Substitutions in a Minibinder for an M15 Family Metallopeptidase

The target was an M15 family metallopeptidase from Pelagerythrobacter marinus.

Target sequence: MATPVAGFDADFDPLGWARQQGFTPTSGFRTQAHQDALRAQGLTKTRHSSHTRGDALDFAVPKGMTKAQAIAMVQRQYPGAKAIPSNGNSIHVTFPGWGKAPDVSGSRRRYGGR

Starting binder sequence: MTKKELKEFAKEFDKINGNDPKAIEAIIRIIKKYRISDDVWDKYPDADDIGQVFGAMAMEYEESQ

The two are predicted to dock like this:
Amino acid sequence: MATPVAGFDADFDPLGWARQQGFTPTSGFRTQAHQDALRAQGLTKTRHSSHTRGDALDFAVPKGMTKAQAIAMVQRQYPGAKAIPSNGNSIHVTFPGWGKAPDVSGSRRRYGGR
Amino acid sequence: MTKKELKEFAKEFDKINGNDPKAIEAIIRIIKKYRISDDVWDKYPDADDIGQVFGAMAMEYEESQ
Repeated sequence: MATPVAGFDADFDPLGWARQQGFTPTSGFRTQAHQDALRAQGLTKTRHSSHTRGDALDFAVPKGMTKAQAIAMVQRQYPGAKAIPSNGNSIHVTFPGWGKAPDVSGSRRRYGGR
Repeated sequence: MTKKELKEFAKEFDKINGNDPKAIEAIIRIIKKYRISDDVWDKYPDADDIGQVFGAMAMEYEESQ
């Protein structure tokens, strides 16, 4: 049986992989309350996001690397992932159907609109 | 936006730290300065939030140079 999390076994560790590349995690799982606050401020148009589904991680790109280079690295390592540019020096990565993204920002997710 | 404005926009946006408490204020300031309308959301349907919309706008400018 192929499950909705096929390819997301115990070895699936994009957070660990990203850290090894020099990326700095800035956002992961986002509560609905946090999403609602962002929407109230006009920072998102939707009640739900890939972050509230547990499908997304945001990373700050290390010095000397462009967002385009970082996106290409992610797409090569995780061909099923969708990586796009986000705030400042960061990228936003969705792993469709993952559902298990950890909360990586803690108190720092005050603006999770990466 | 003019080509000059888009260049300035991209430079300003590149400096925003998304986890900074002041990032929201900076984004609101950019929206007002460059008169960014809600129609931009339709151009970038993959974006979950405004930071991803702006990221896509900035990258399109960079790729057109």

All structures and binding outcomes here were predicted from models of the target and binder together, and none was measured.

1. The loop substitution D49L made the binder far less likely to bind, by the model, than the starting design, which served as the reference. Binder Asp49 had rested against target Thr44 and hydrogen-bonded to the backbone of target Arg114. The mutant could not be placed reliably on the target. Leucine's side chain cannot form hydrogen bonds, which suggested that this site needed a polar group.

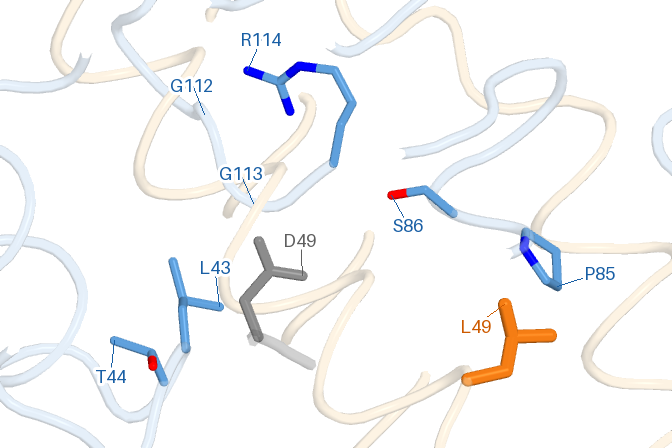
D49L, laid onto the earlier pose near target Thr44 and Arg114, with the old side chain in gray, the new one in orange and target residues in blue. In every panel, a dashed line is a polar contact in that particular model; a bond that most other predictions lack is treated as absent in the text.

2. With K15R and G51I together, the model rated binding less likely and found no dependable binding orientation. Binder Lys15, in helix 1, had made no lasting target contact, while Gly51, in helix 4, had grazed target Pro85, Ser86, Asn87 and Tyr111. A branched isoleucine may have crowded that spot, although the two effects were not separated.

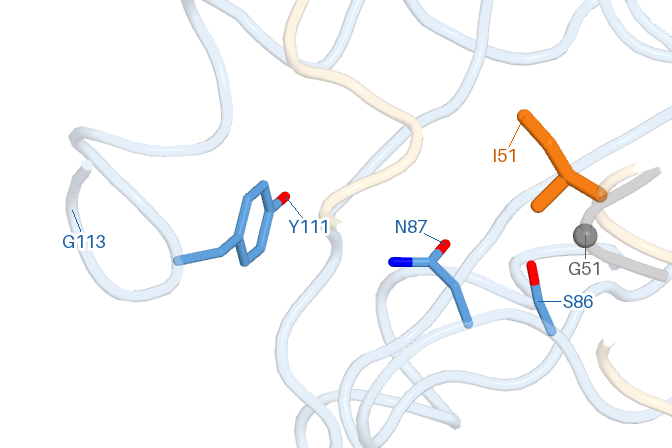
G51I beside target Ser86, Asn87 and Tyr111.

3. The mutant carrying N19E and D49N, both in loops, was far less likely to bind, by the model, and its position on the target was uncertain. In the reference, Asn19 and Asp49 hydrogen-bonded to the backbones of target Thr26 and Arg114, respectively. Asparagine kept the shape of Asp49 but removed its charge, and glutamate added length and charge at 19. Either could have been responsible.

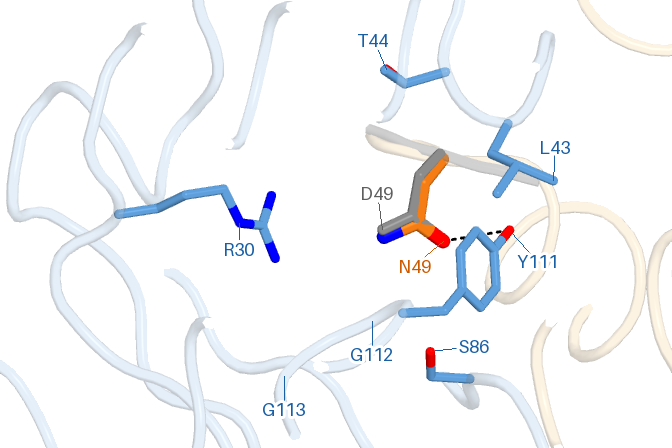
D49N among target Arg30, Thr44 and Tyr111.

4. I16K lowered the predicted likelihood of binding. Binder Ile16, in the loop after helix 1, had shared a backbone hydrogen bond with target Gly88. Lysine could in principle make the same bond, so that contact did not explain why the mutant lacked a well-defined binding arrangement.

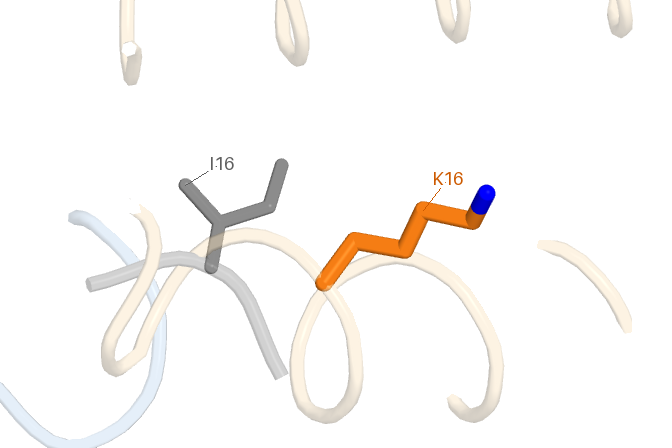
I16K laid onto the earlier pose, with no target residue near enough to be drawn.

5. D14N and I27N gave a mutant far more likely to bind, by the model, and it became the reference. In helix 2, Ile27 had leaned on target Tyr111, whereas Asn27 hydrogen-bonded to target Asn87. Position 14, in helix 1, only skimmed the target before and after. Binder Ile16 and Gly18 gained backbone hydrogen bonds to target Asn89, and Asp49 formed a salt bridge with target Arg30, while Ala23 and Ile24 left target Tyr111. These polar pairings plausibly outweighed the lost packing, but neither substitution could be credited alone.

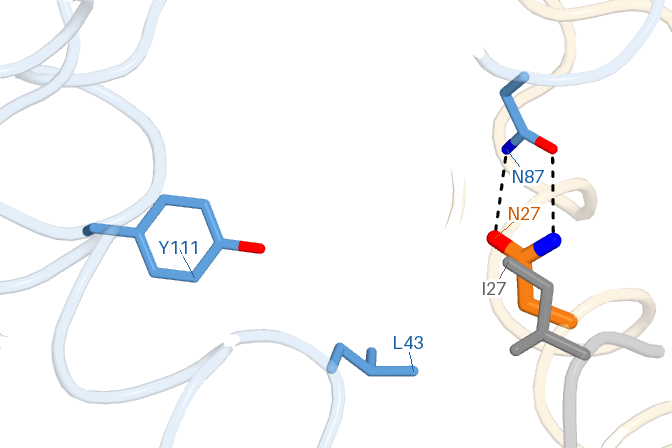
I27N near target Leu43, Asn87 and Tyr111.

6. Combining I16V with N19F left the binder far less likely to bind in the model. Binder residue 19 moved from target Thr26 to pack against Leu38 and Leu43, its backbone bonding to His34. The backbone bond of residue 16 switched from target Asn89 to Gly88, and binder Asn27 lost its bond to target Asn87. The new hydrophobic contacts apparently did not compensate for this rearrangement.

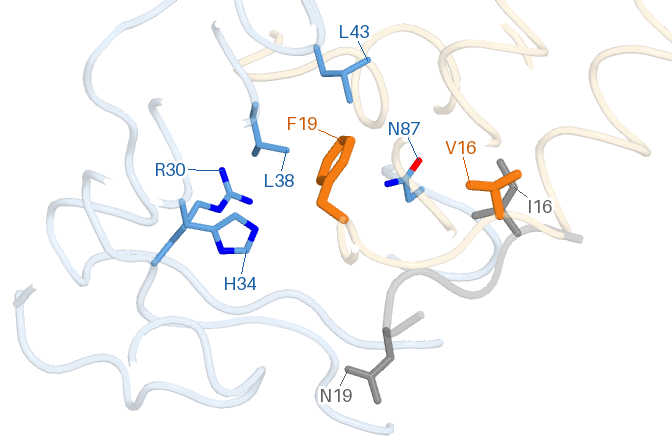
N19F and I16V, with the old binder laid onto the new pose, near target His34, Leu38, Leu43 and Asn87.

7. G18Y paired with N27A was judged by the model far less likely to bind. Gly18 had bonded through its backbone to target Asn89; Tyr18 instead lay against target Asn87 and Tyr111. Ala27 touched target Leu43 but had no amide to offer Asn87, and binder Ile16 also lost its bond to Asn89. Added bulk in the loop, the missing amide, or both may have caused the decline.

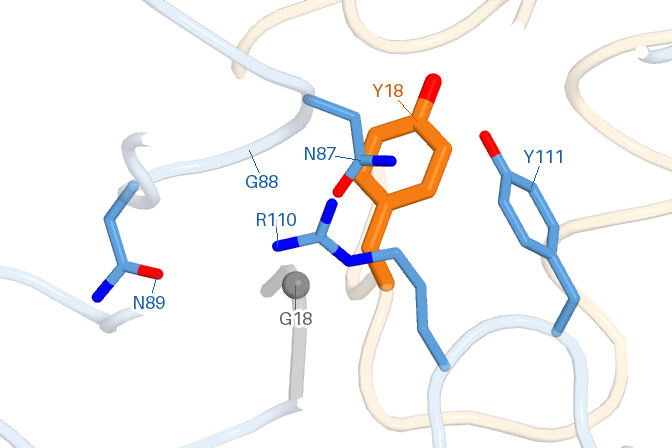
G18Y beside target Asn87, Asn89 and Tyr111.

8. The loop substitutions N17D and D49A sharply reduced the modeled likelihood of binding. Binder Ala49 only brushed target Leu43 and Thr44, and the salt bridge to Arg30 was gone. Residue 17 lost its faint contact with target Asn89, and Ile16 lost its bond there. Although this was a double mutant, it agreed with D49L and D49N in suggesting that position 49 needed a negative charge.

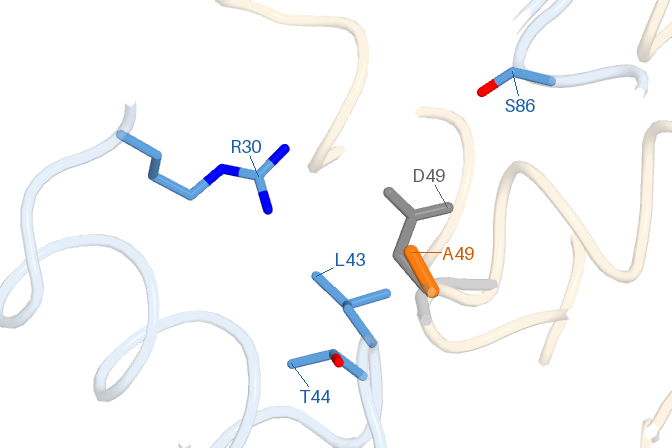
D49A near target Arg30, Leu43 and Thr44.

9. N27S alone made binding less likely, according to the model. Binder Ser27 made only glancing contact with target Leu43 and Asn87, and the hydrogen bond to Asn87 disappeared, as did those from binder Ile16 and Gly18 to target Asn89. Serine is polar but shorter than asparagine, so reach seemed to matter as well as polarity.

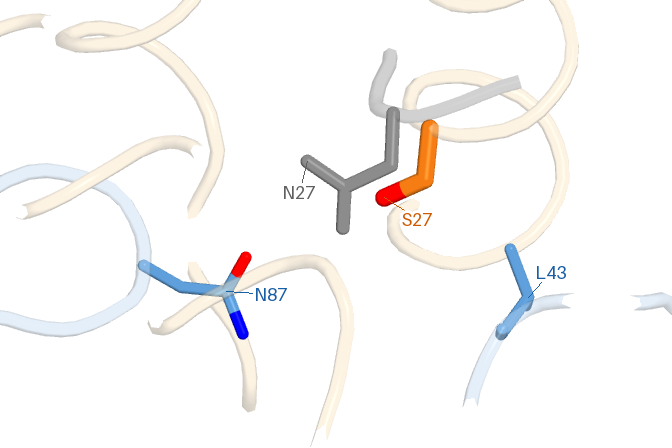
N27S beside target Leu43 and Asn87.

10. A mutant with G18F and Q52T was far less likely to bind, by the model. In helix 4, Thr52 still packed against target Ile84, Ser86 and His92 but lacked the hydrogen bond that the longer Gln52 had made to His92. Phe18 lay against target Asn87 and kept the backbone bond to Asn89, while binder Asp49 lost its salt bridge with target Arg30. The lost polar contacts offered a possible explanation, without singling out either substitution.

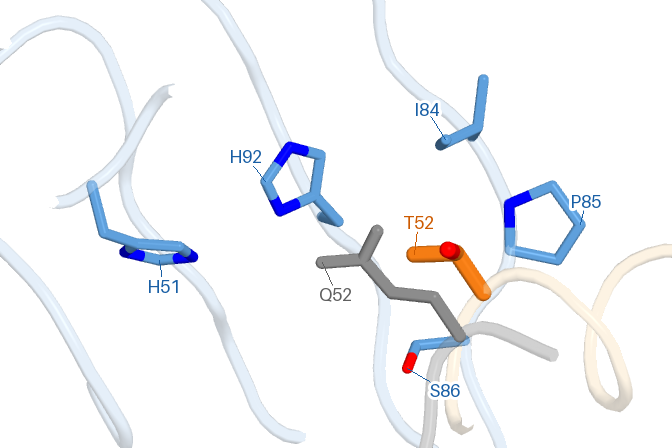
Q52T facing target Ile84, Ser86 and His92.

11. After D46E and Q52A, the model considered the binder less likely to bind. The loop residue Asp46 had formed a salt bridge with target Lys82, but Glu46, despite its identical charge, merely grazed target Ile84. Ala52 gave up the bond to target His92 and most of glutamine's packing. Side-chain length may have mattered at both sites.

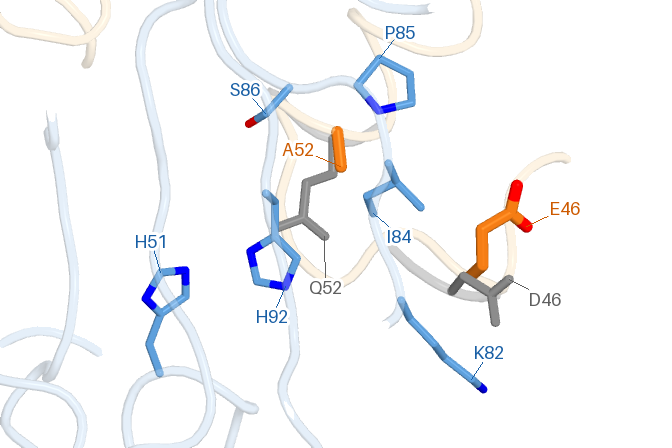
Q52A and D46E near target Lys82, Ile84, Ser86 and His92.

12. By the model, G18H alone made the binder far less likely to bind. His18 packed against target Thr26, Asn87 and Ser90 and hydrogen-bonded to Asn87. However, binder residues 16 and 18 no longer bonded to target Asn89, and Phe13 left target Gly88. As with tyrosine and phenylalanine, an aromatic ring may have been too bulky for this loop position, despite the contacts it added.

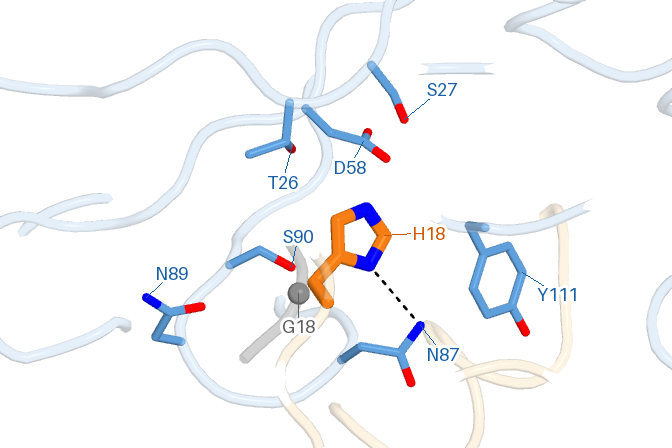
G18H among target Thr26, Asn87, Asn89 and Ser90.

13. F13W, in helix 1, produced a mutant that the model found less likely to bind. Trp13 packed against target Asn87 and Gly88, just as Phe13 had, and binder Asn14 gained a hydrogen bond to target Lys67. The larger ring reached no new partner, but the contacts gave no clear reason for the decline.

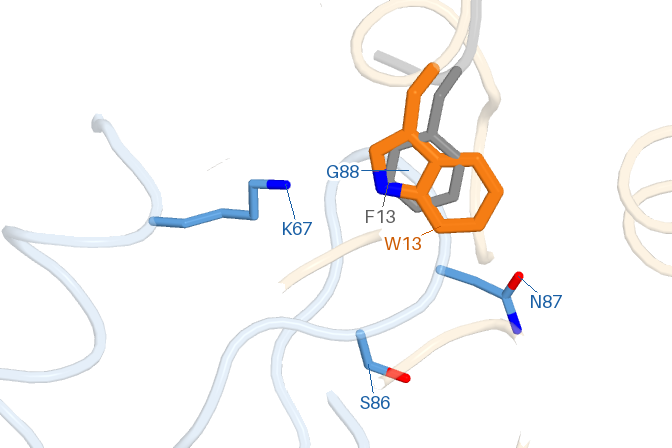
F13W near target Lys67, Asn87 and Gly88.

14. N19A produced a mutant that the model found more likely to bind, and it became the reference. Binder Asn19 had packed against target Thr26, whereas Ala19 only lightly touched Thr24, Thr26 and Ala60. No new bond accounted for the gain. A small side chain may have let the loop settle more easily, consistent with the poor predictions for mutants carrying glutamate or phenylalanine here.

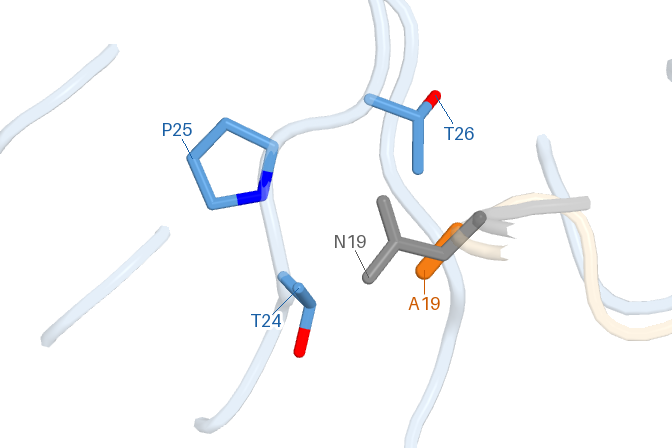
N19A beside target Thr24, Pro25 and Thr26.

15. The reversion A19N, combined with N27M, made binding far less likely in the model. Binder Asn19 bonded to the backbone of target Thr26 and packed against Thr26 and Arg110. Met27 gave up the bond to target Asn87 and lay against Tyr111, as Ile27 had originally, and binder Phe13 and Ile16 left target Gly88. Both substitutions removed residues introduced with earlier gains, so both probably contributed.

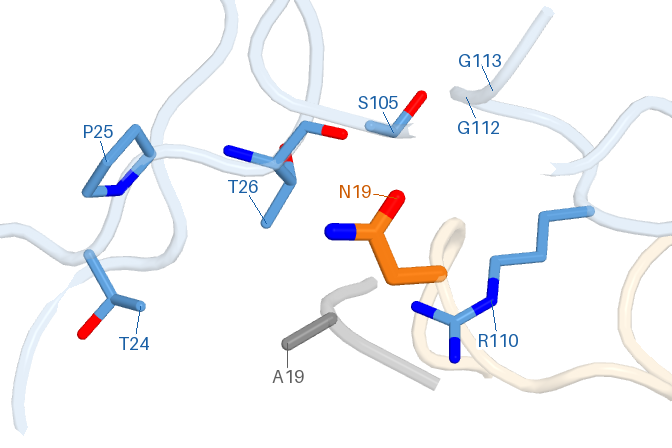
A19N near target Thr24, Thr26 and Arg110.

16. With I16H and I24L, the predicted likelihood of binding fell steeply. In helix 2, Leu24 packed against target Leu43 as Ile24 had. The more visible change was in the loop, where His16 bonded through its backbone to target Gly88 instead of Asn89, and Gly18 switched from target Asn89 to Ser90. This shift resembled the one in the I16V mutant, though I24L could not be excluded as a cause.

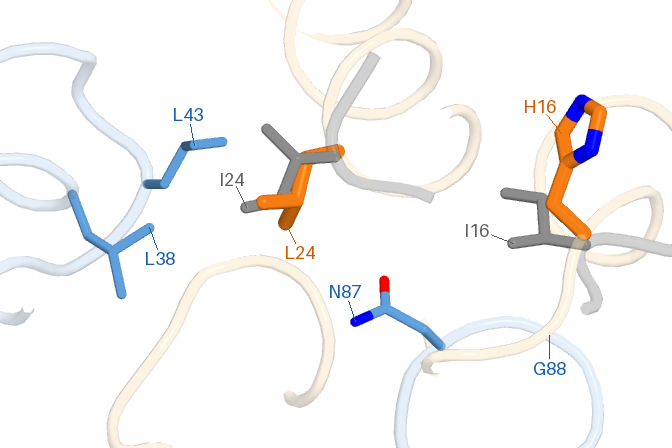
I16H and I24L near target Leu38, Leu43, Asn87 and Gly88.

17. The single mutant N27L was far less likely to bind, by the model. Leucine is close to asparagine in size but has no amide, and Leu27 made only slight contact with target Asn87. Binder Ile16 also stopped packing against target Gly88. Together with N27S, this suggested that position 27 needed a hydrogen-bonding group long enough to reach Asn87.

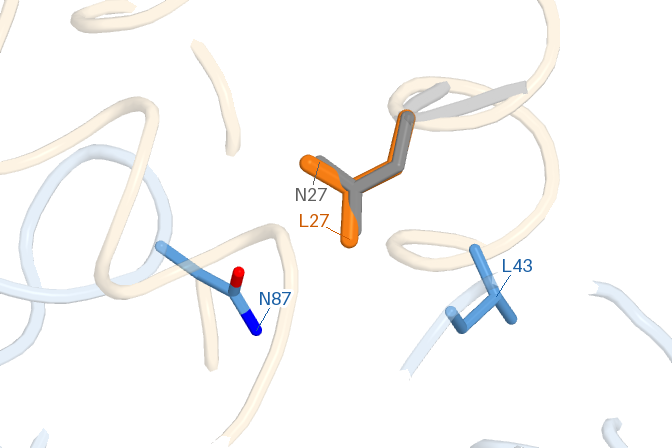
N27L beside target Leu43 and Asn87.

18. G18P together with A23I made the binder more likely to bind, by the model, and this mutant became the reference. Pro18 traded the backbone bond to target Asn89 for packing against Thr26, Asn87, Asn89 and Ser90. In helix 2, Ile23 pressed against target Asn87, which Ala23 had scarcely reached. Binder Ile16 also lost its bond to Asn89, so those loop bonds were evidently dispensable here. Proline's compact, rigid ring may have steadied the loop without aromatic bulk, but its effect was not separated from that of Ile23.

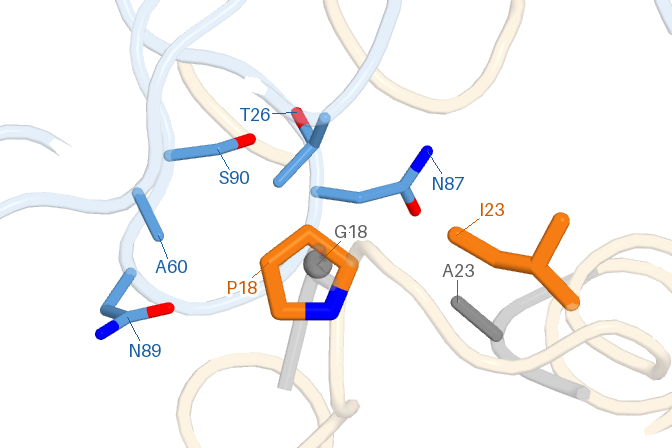
G18P and A23I near target Thr26, Asn87, Asn89 and Ser90.

This mutant was the best design overall, carrying D14N, G18P, N19A, A23I and I27N. By the model, it was far more likely to bind than the starting design, and its interface was predicted with confidence.

Final binder sequence: MTKKELKEFAKEFNKINPADPKIIEANIRIIKKYRISDDVWDKYPDADDIGQVFGAMAMEYEESQ

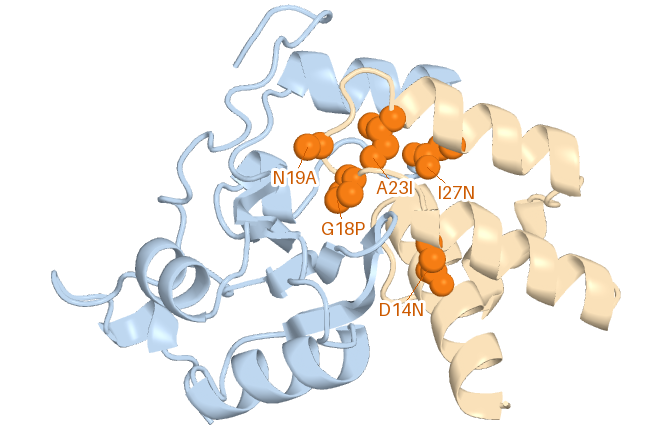
The whole final complex, with the target in pale blue, the binder in pale orange and the side chains that differ from the start as orange spheres.

The predictions favored a binder that surrounded target Asn87, with a hydrogen bond from Asn27 and packing from Phe13, Pro18 and Ile23. They favored compact residues in the nearby binder loop, proline at 18 and alanine at 19. They also favored aspartate at 49 to pair with target Arg30 and, on evidence from double mutants only, aspartate at 46 for target Lys82 and glutamine at 52 to reach target His92.

Hydrophobic side chains carried much of the remaining interface. Binder Ile24, Trp41 and Ile50 gathered around target Leu43, and Met59 lay against target Lys67, Ala68 and Pro85, while binder Asp38 paired with target Lys45. Of these, only position 24 was varied, so the others' importance was inferred from structure alone.

The predictions argued against aromatic rings at binder position 18, larger residues at 19, tryptophan at 13, shorter or hydrophobic residues at 27 and loss of the charge at 49. Replacements of Ile16, shortening of Gln52 and bulk at Gly51 also appeared only in mutants predicted to be less likely to bind.